A minibinder against a Citrobacter phage tail protein

The starting design was a helical minibinder of 94 residues that lay against a phage tail protein from Citrobacter, mainly along its own third helix. Every structure and binding effect I describe was predicted by a model, and none is an experimental finding.

The target sequence: MKDFKYFTSYLPDGDRLLELMQHFYPEQEFQNEIDSRVFGGIQFLQSAAGEDWYLSLIQFEAETVKIQYNESGIVTAMTNDASGLWPFGCSVVELPVSAVPENARADGKWQYHEGVISPVAA

The starting binder: SEAYLEIAKRAKEILEKEGAKPMKEFVKEVASLPGPSLNAFLRMFVDAVYRKFELEKELEKGENVEEVKEQIEETEQLIEVIKKAANRLAEKRQ

Folding the sequences together gives this model.
């Protein structure tokens, strides 16, 4: 189960962009000399551990629920498909469906902490 | 969301079949929609960079040099439009 913590904006360097190109076009040979200036200027997200969001979201299991939560632990999004998320200022964790209460919603009334989704105290 | 994949798929089809200028107009259209997925712009960026790479390899063959150089310039303009749209949208969501 993946838990990617606290995304912020960054400008990927040429090596990171080459990694993205190789992921999407694995049968193509790219030169190490690809000019990094072509790739500069677009903002991406990286986790506190330096994990790129686009490369992170493809690591989630298809059958899990993806939970976006903020610095206070408040659930801000819940989805089966993380590719629609832009988790700036937030973390994203995947949980088995059985670990998510059926009535849990991304409505400010639910929190995530150490594998558990629970109501926020009123 | 599936909408991100549909947008990225459509953009790639336009780029491959019609070229960088029509894709540039499509990117501007998508950027004007309420709440477009930033992940779609990343995928469009990667696809546009790949097209530039293909054109640079084509240029090395030495055939149709002027036409290929023009296509490279158009693709560079496309890449800049994608970057600008993505960065502006990302700033709004911060």
């Amino acid at each position: 189960m993946k838990d990617f913590k606290y995304f912020t904006s960054y400008l990927p360097d040429g090596d990171r962009l080459l990694e993205l190109m190789q992921h999407f076009y694995p049968e193509q040979e790219f030169q190490n000399e690809i000019d990094s200036r072509v790739f500069g200027g677009i903002q991406f997200l990286q986790s506190a551990a330096g994990e790129d969001w686009y490369l992170s979201l493809i690591q989630f299991e298809a059958e899990t629920v993806k939970i976006q939560y903020n610095e206070s632990g408040i659930v801000t999004a819940m989805t089966n498909d993380a590719s629609g998320l832009w988790p700036f200022g937030c973390s994203v964790v995947e949980l088995p469906v059985s670990a998510v209460p059926e009535n849990a919603r991304a409505d400010g009334k639910w929190q995530y902490h150490e594998g558990v989704i629970s109501p926020v105290a009123a | 969301s599936e909408a991100y994949l549909e947008i990225a798929k459509r953009a790639k089809e336009i780029l491959e079949k019609e070229g960088a200028k029509p894709m540039k107009e499509f990117v501007k259209e998508v950027a004007s929609l309420p709440g477009p997925s930033l992940n779609a712009f990343l995928r469009m960026f990667v696809d546009a960079v790949y097209r530039k790479f293909e054109l640079e390899k084509e240029l090395e063959k030495g055939e149709n040099v002027e036409e290929v150089k023009e296509q490279i310039e158009e693709t560079e303009q496309l890449i800049e439009v994608i970057k600008k749209a993505a960065n502006r949208l990302a700033e709004k969501r911060q």

On binder helix 3, L42, F45, V46, V49, Y50 and F53 covered a largely hydrophobic surface that included target M21, F24, F30, F39 and F44. Binder N39 and D47 added hydrogen bonds, while K83 and N87 on helix 4 bonded to the target backbone between V38 and Q43.

The first candidate carried the binder changes N39->Y and R93->N. The way I see it, the pair was a predicted gain for binding. Position 39 traded hydrogen bonds to target W53, S83 and L85 for packing against target F24, L57 and I58. On helix 4, N93 settled against target W86, which the arginine had only grazed. Either could have helped, and both went forward in the current lead.

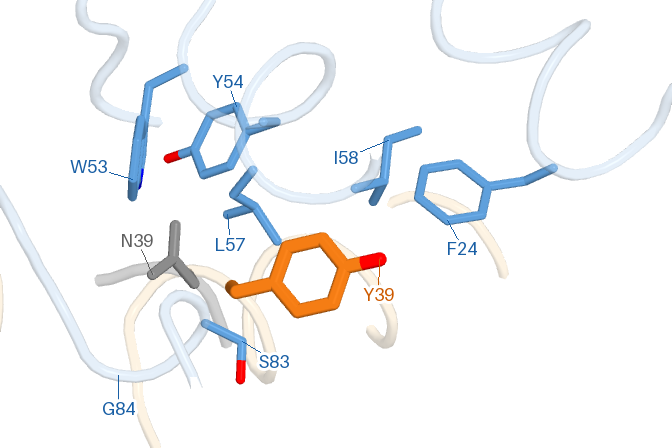
N39->Y, with the old side chain gray, the new one orange, and target residues including F24, W53, L57 and S83 blue. These views use one predicted model apiece and draw its polar contacts as dashes; the text goes by what most predictions agree on, which may be fewer bonds.

With Y39->M and D47->V, the binder was expected to bind far worse. The changes removed the ring lying against target F24 and L57 and the hydrogen bond to target Y25. No reliable placement of the binder emerged, so I had no new contacts to interpret.

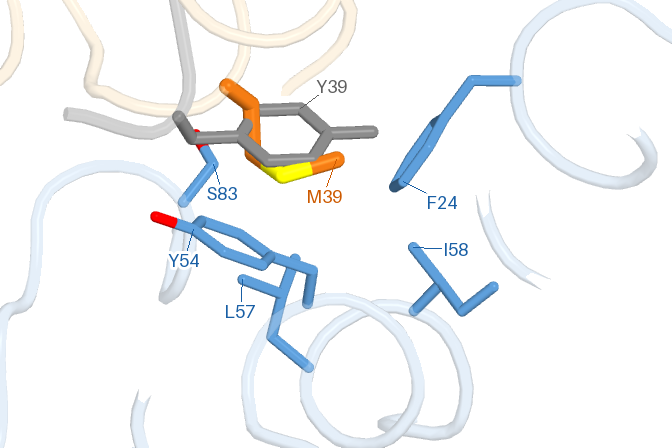
Y39->M beside target F24, Y54, L57, I58 and S83.

For the modelled complex, Y39->M with D47->W was an affinity-reducing combination. Methionine still reached target F24 and L57 but let go of I58 and S83. Tryptophan replaced the bond to target Y25 with packing against Y25 and Q28, and the binder shifted. The new contacts apparently did not repay the losses.

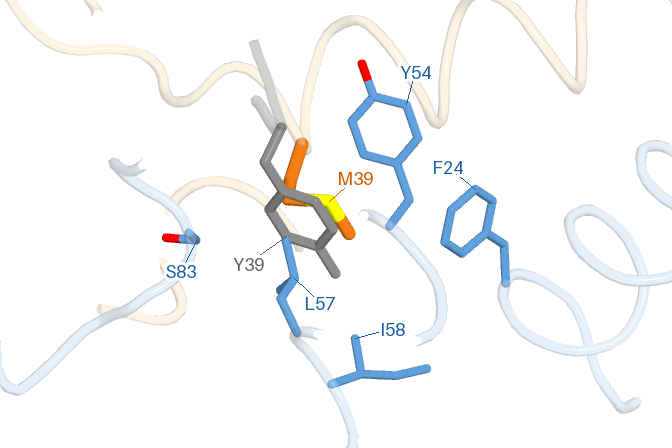
Y39->M among target F24, Y54, L57 and S83.

The candidate with Y39->H and N87->Q behaved in the prediction as a severely compromised binder. Histidine bonded to the target S83 backbone but lost target F24 and I58. Binder N87 had hydrogen-bonded to target Q43, which the longer glutamine merely brushed, perhaps because its amide overshot.

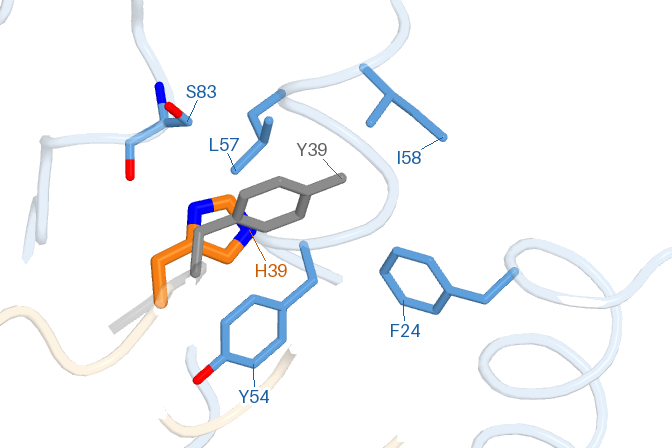
Y39->H with target F24, Y54, L57 and S83.

With V46->M and Y50->H, the computed grip on the target loosened. Methionine reached target L20 and F39, and histidine kept the hydrogen bond to target Q28, but both positions lost target Y25. Binder L42 also left target L20, so I suspect the packing had been disturbed.

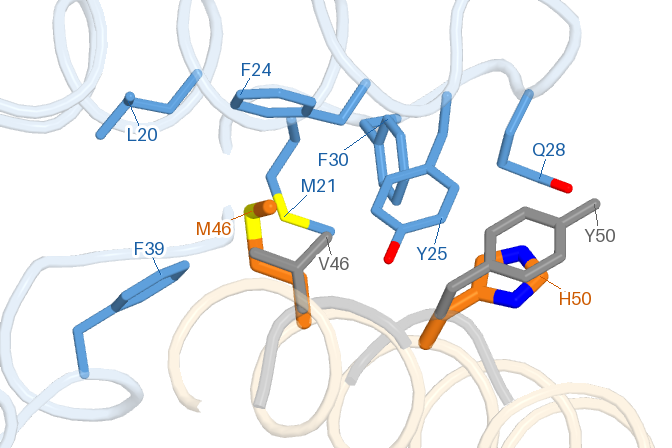
V46->M and Y50->H near target L20, M21, Y25, Q28 and F30.

Were the binder to take on L38->D and Y39->K, the predicted result would be a large loss of binding. The old residues had rested against target W86, F24 and L57, and the new ones gave no trustworthy complex. Burying charges on such an oily surface was plausibly costly.

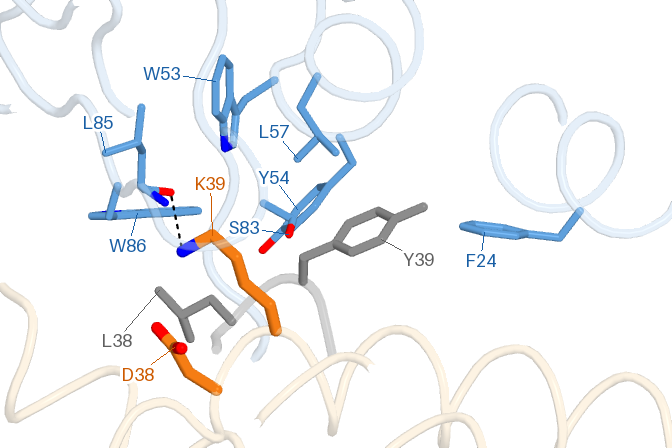
L38->D and Y39->K near target F24, L57, S83 and W86.

Next came L38->Y with F53->W, which I read as a gain for predicted binding. Tyrosine kept target W86 and added Q43, while tryptophan kept target F30 and added Q28. Larger rings toward both ends of helix 3 probably covered more surface, though I could not divide the credit. This became the current lead.

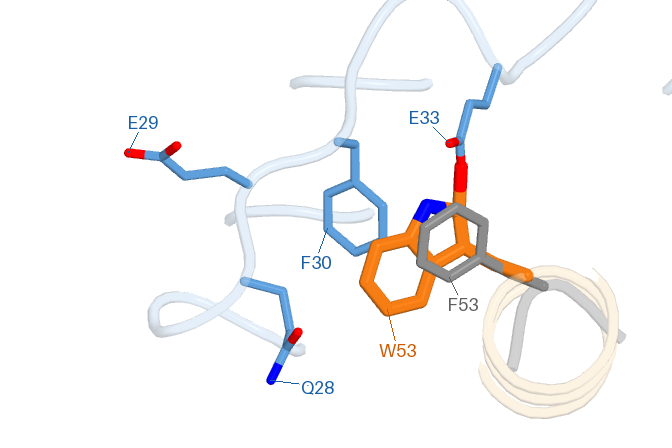
Binder F53->W beside target Q28, E29, F30 and E33.

Once V46->M and W53->L were made, the binder was predicted to bind much worse. Methionine exchanged target F24 for L20 and F39. Leucine found no lasting contact where tryptophan had met target Q28 and F30, suggesting that it was too short for the gap.

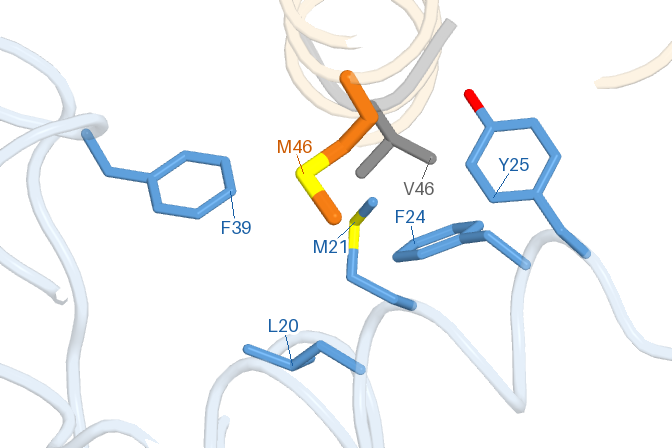
V46->M among target L20, M21, F24, Y25 and F39.

In the computed complex, Y50->F with K83->R reduced affinity. Phenylalanine preserved the ring's packing but lacked the hydroxyl that had bonded to target Q28. Arginine lay against target G40 and G41 without lysine's hydrogen bonds to the backbone of V38 and G40. Either polar loss could have mattered.

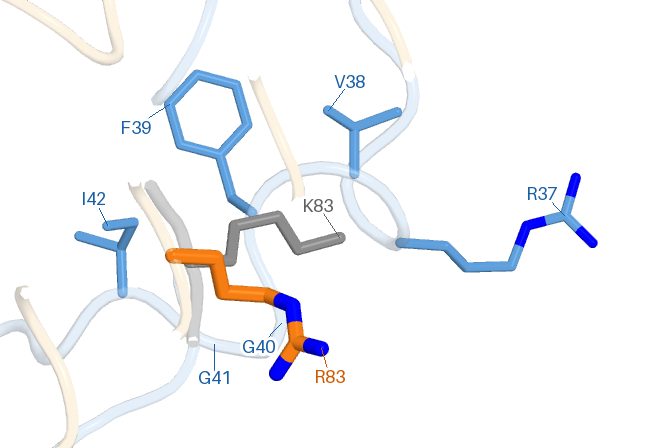
K83->R beside the target stretch from R37 to I42.

The candidate with Y4->F and I82->A behaved as a greatly weakened binder in the model. On helix 1, Y4 had touched target G84, and on helix 4, I82 had scarcely reached target I42. The new binder could not be placed reliably, and those modest contacts did not explain so large an effect.

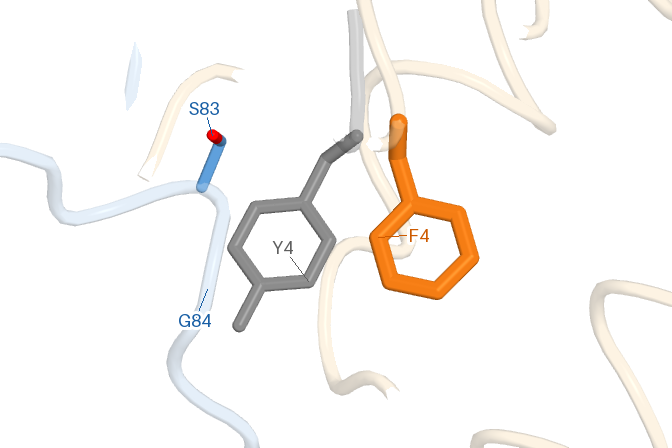
Y4->F beside target S83 and G84.

With L42->I and F45->M, the predicted grip loosened sharply. Isoleucine held target F44 but lost Y54, and methionine kept no stable contact where phenylalanine had covered target V38 and I42. The whole binder moved, which suggested that this pair helped to seat helix 3.

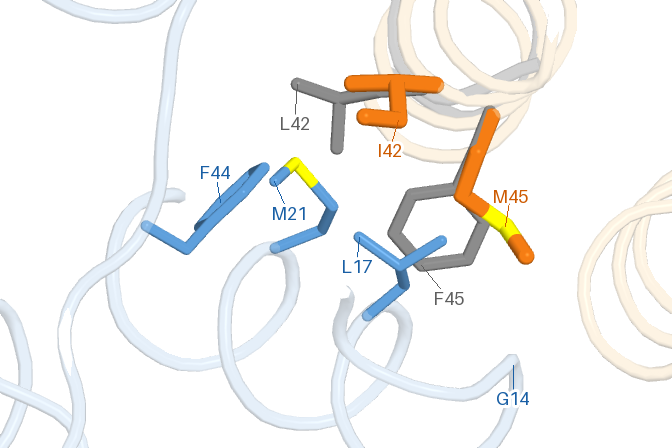
L42->I and F45->M, with the old binder laid onto the new pose, near target G14, L17, M21 and F44.

Were the binder to adopt V46->I and Y50->M, the expected result would be essentially unchanged binding. Isoleucine retained valine's partners and added target L20. Methionine packed against the same residues as tyrosine without bonding to target Q28, so that bond seemed dispensable, at least in this pairing. The current lead stayed.

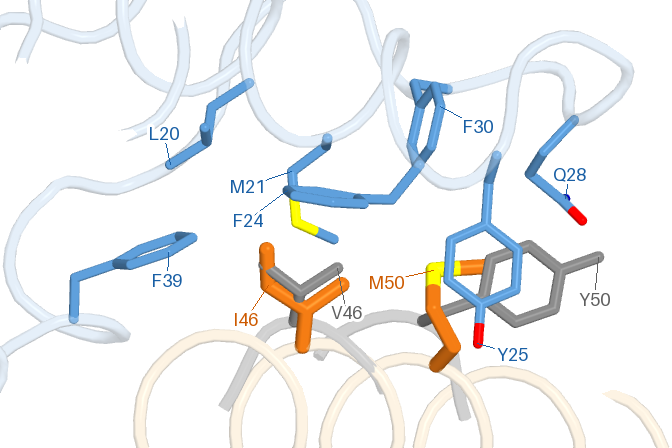
V46->I and Y50->M with target L20, M21, F24, Y25, Q28 and F30.

As I see it, D47->V with W53->H was a predicted loss for binding. Valine touched target Y25 but could not replace aspartate's hydrogen bond. Histidine met target I34 instead of Q28 and F30, and its smaller ring may have covered this patch less well.

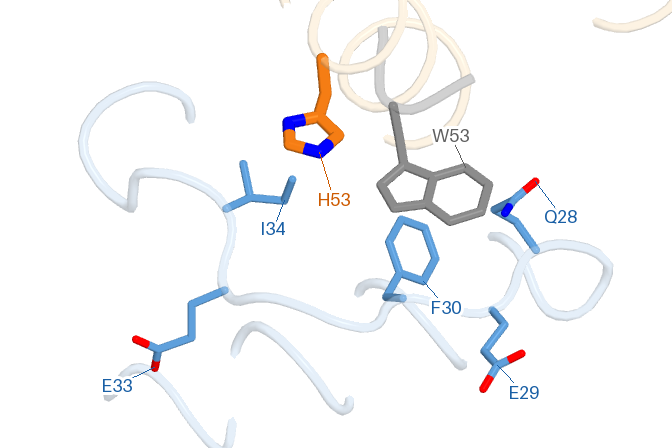
Binder W53->H near target Q28, F30, E33 and I34.

When Y39->N and L42->F were made, the binder was predicted to bind better. Asparagine, the starting residue, again bonded to target W53 and the backbone of S83 and L85. Phenylalanine kept target F44 and Y54 and added target I42. Since the earlier N39->Y had also belonged to an improvement, the preference at 39 may have depended on its neighbours, or the partner changes may have driven both gains. This candidate became the current lead.

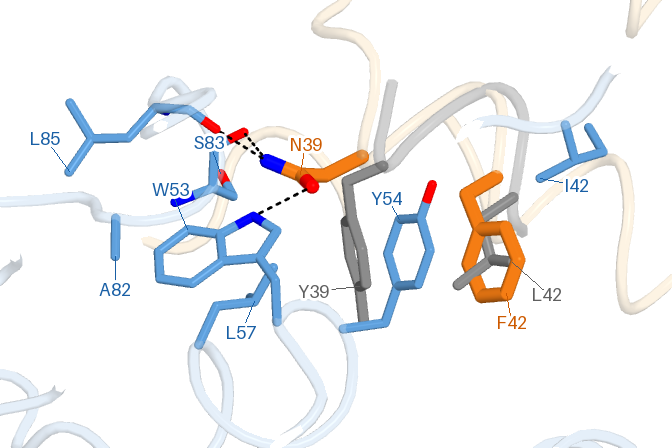
Y39->N and L42->F among target I42, W53, Y54, S83 and L85.

For the binder on its target, S37->Y with W53->M strongly reduced predicted affinity. The small loop serine had bonded to the target S83 backbone, whereas tyrosine found no steady partner. Methionine touched target M21 and F30 but gave up Q28, I34 and the hydrogen bond to E33. The salt bridge from binder K57 to target E33 also disappeared, so both ends of helix 3 appeared less well anchored.

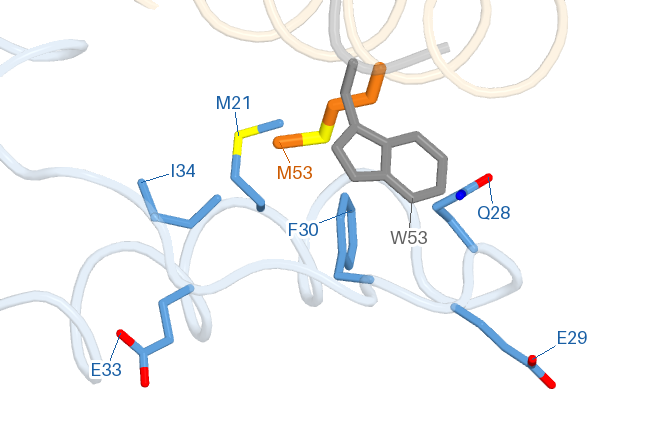
Binder W53->M near target M21, Q28, F30, E33 and I34.

The candidate with Y4->L and R43->K behaved in the model as a binder roughly equivalent to the current lead. Leucine kept target S83 and added contact with D81, while lysine lay against target F24 as arginine had. Both seemed adequate substitutes, but neither was carried forward.

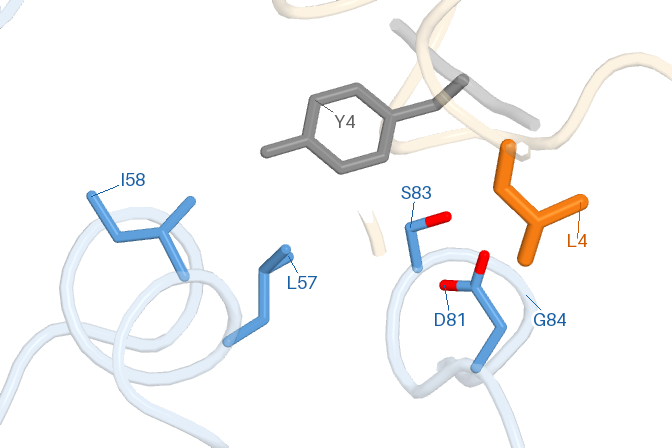
Y4->L near target D81, S83 and G84.

The best design overall was therefore the one produced by Y39->N and L42->F. It differed from the start by L38->Y, L42->F, F53->W and R93->N, and it was predicted to bind far better, with a confidently modelled interface.

Its sequence: SEAYLEIAKRAKEILEKEGAKPMKEFVKEVASLPGPSYNAFFRMFVDAVYRKWELEKELEKGENVEEVKEQIEETEQLIEVIKKAANRLAEKNQ

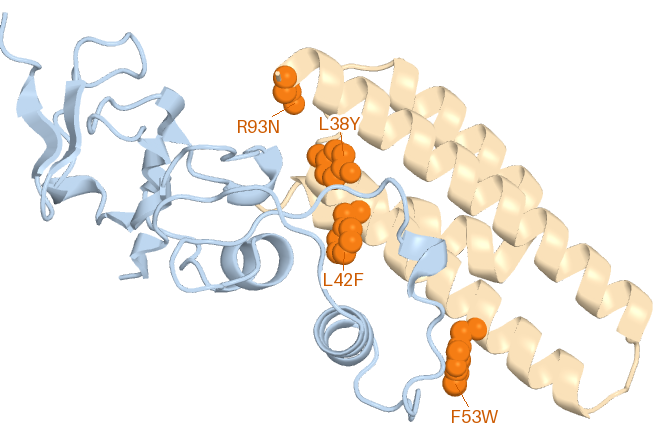
The whole final complex, with the target pale blue, the binder pale orange and side chains that differ from the start as orange spheres.

So what did this target want? Changes always came in pairs, so my reading of single positions is an inference. The predictions favored a helix 3 rich in aromatic side chains: binder Y38 against target W86, F42 against target F44 and Y54, F45 against target V38 and I42, and W53 across target Q28, F30 and E33. Between them, they favored valine or isoleucine at binder position 46, and a residue at 50 able to pack against target Y25 and F30.

Around that core, they favored polar anchors, with binder S37, N39, K83 and N87 bonding to the target backbone and D47 to target Y25, although tyrosine also served at 39. They argued against combinations that put charges at 38 and 39, methionine at 39, 45 or 46, a bulky ring at 37, a hydrophobic residue at 47, or a smaller side chain in place of tryptophan at 53.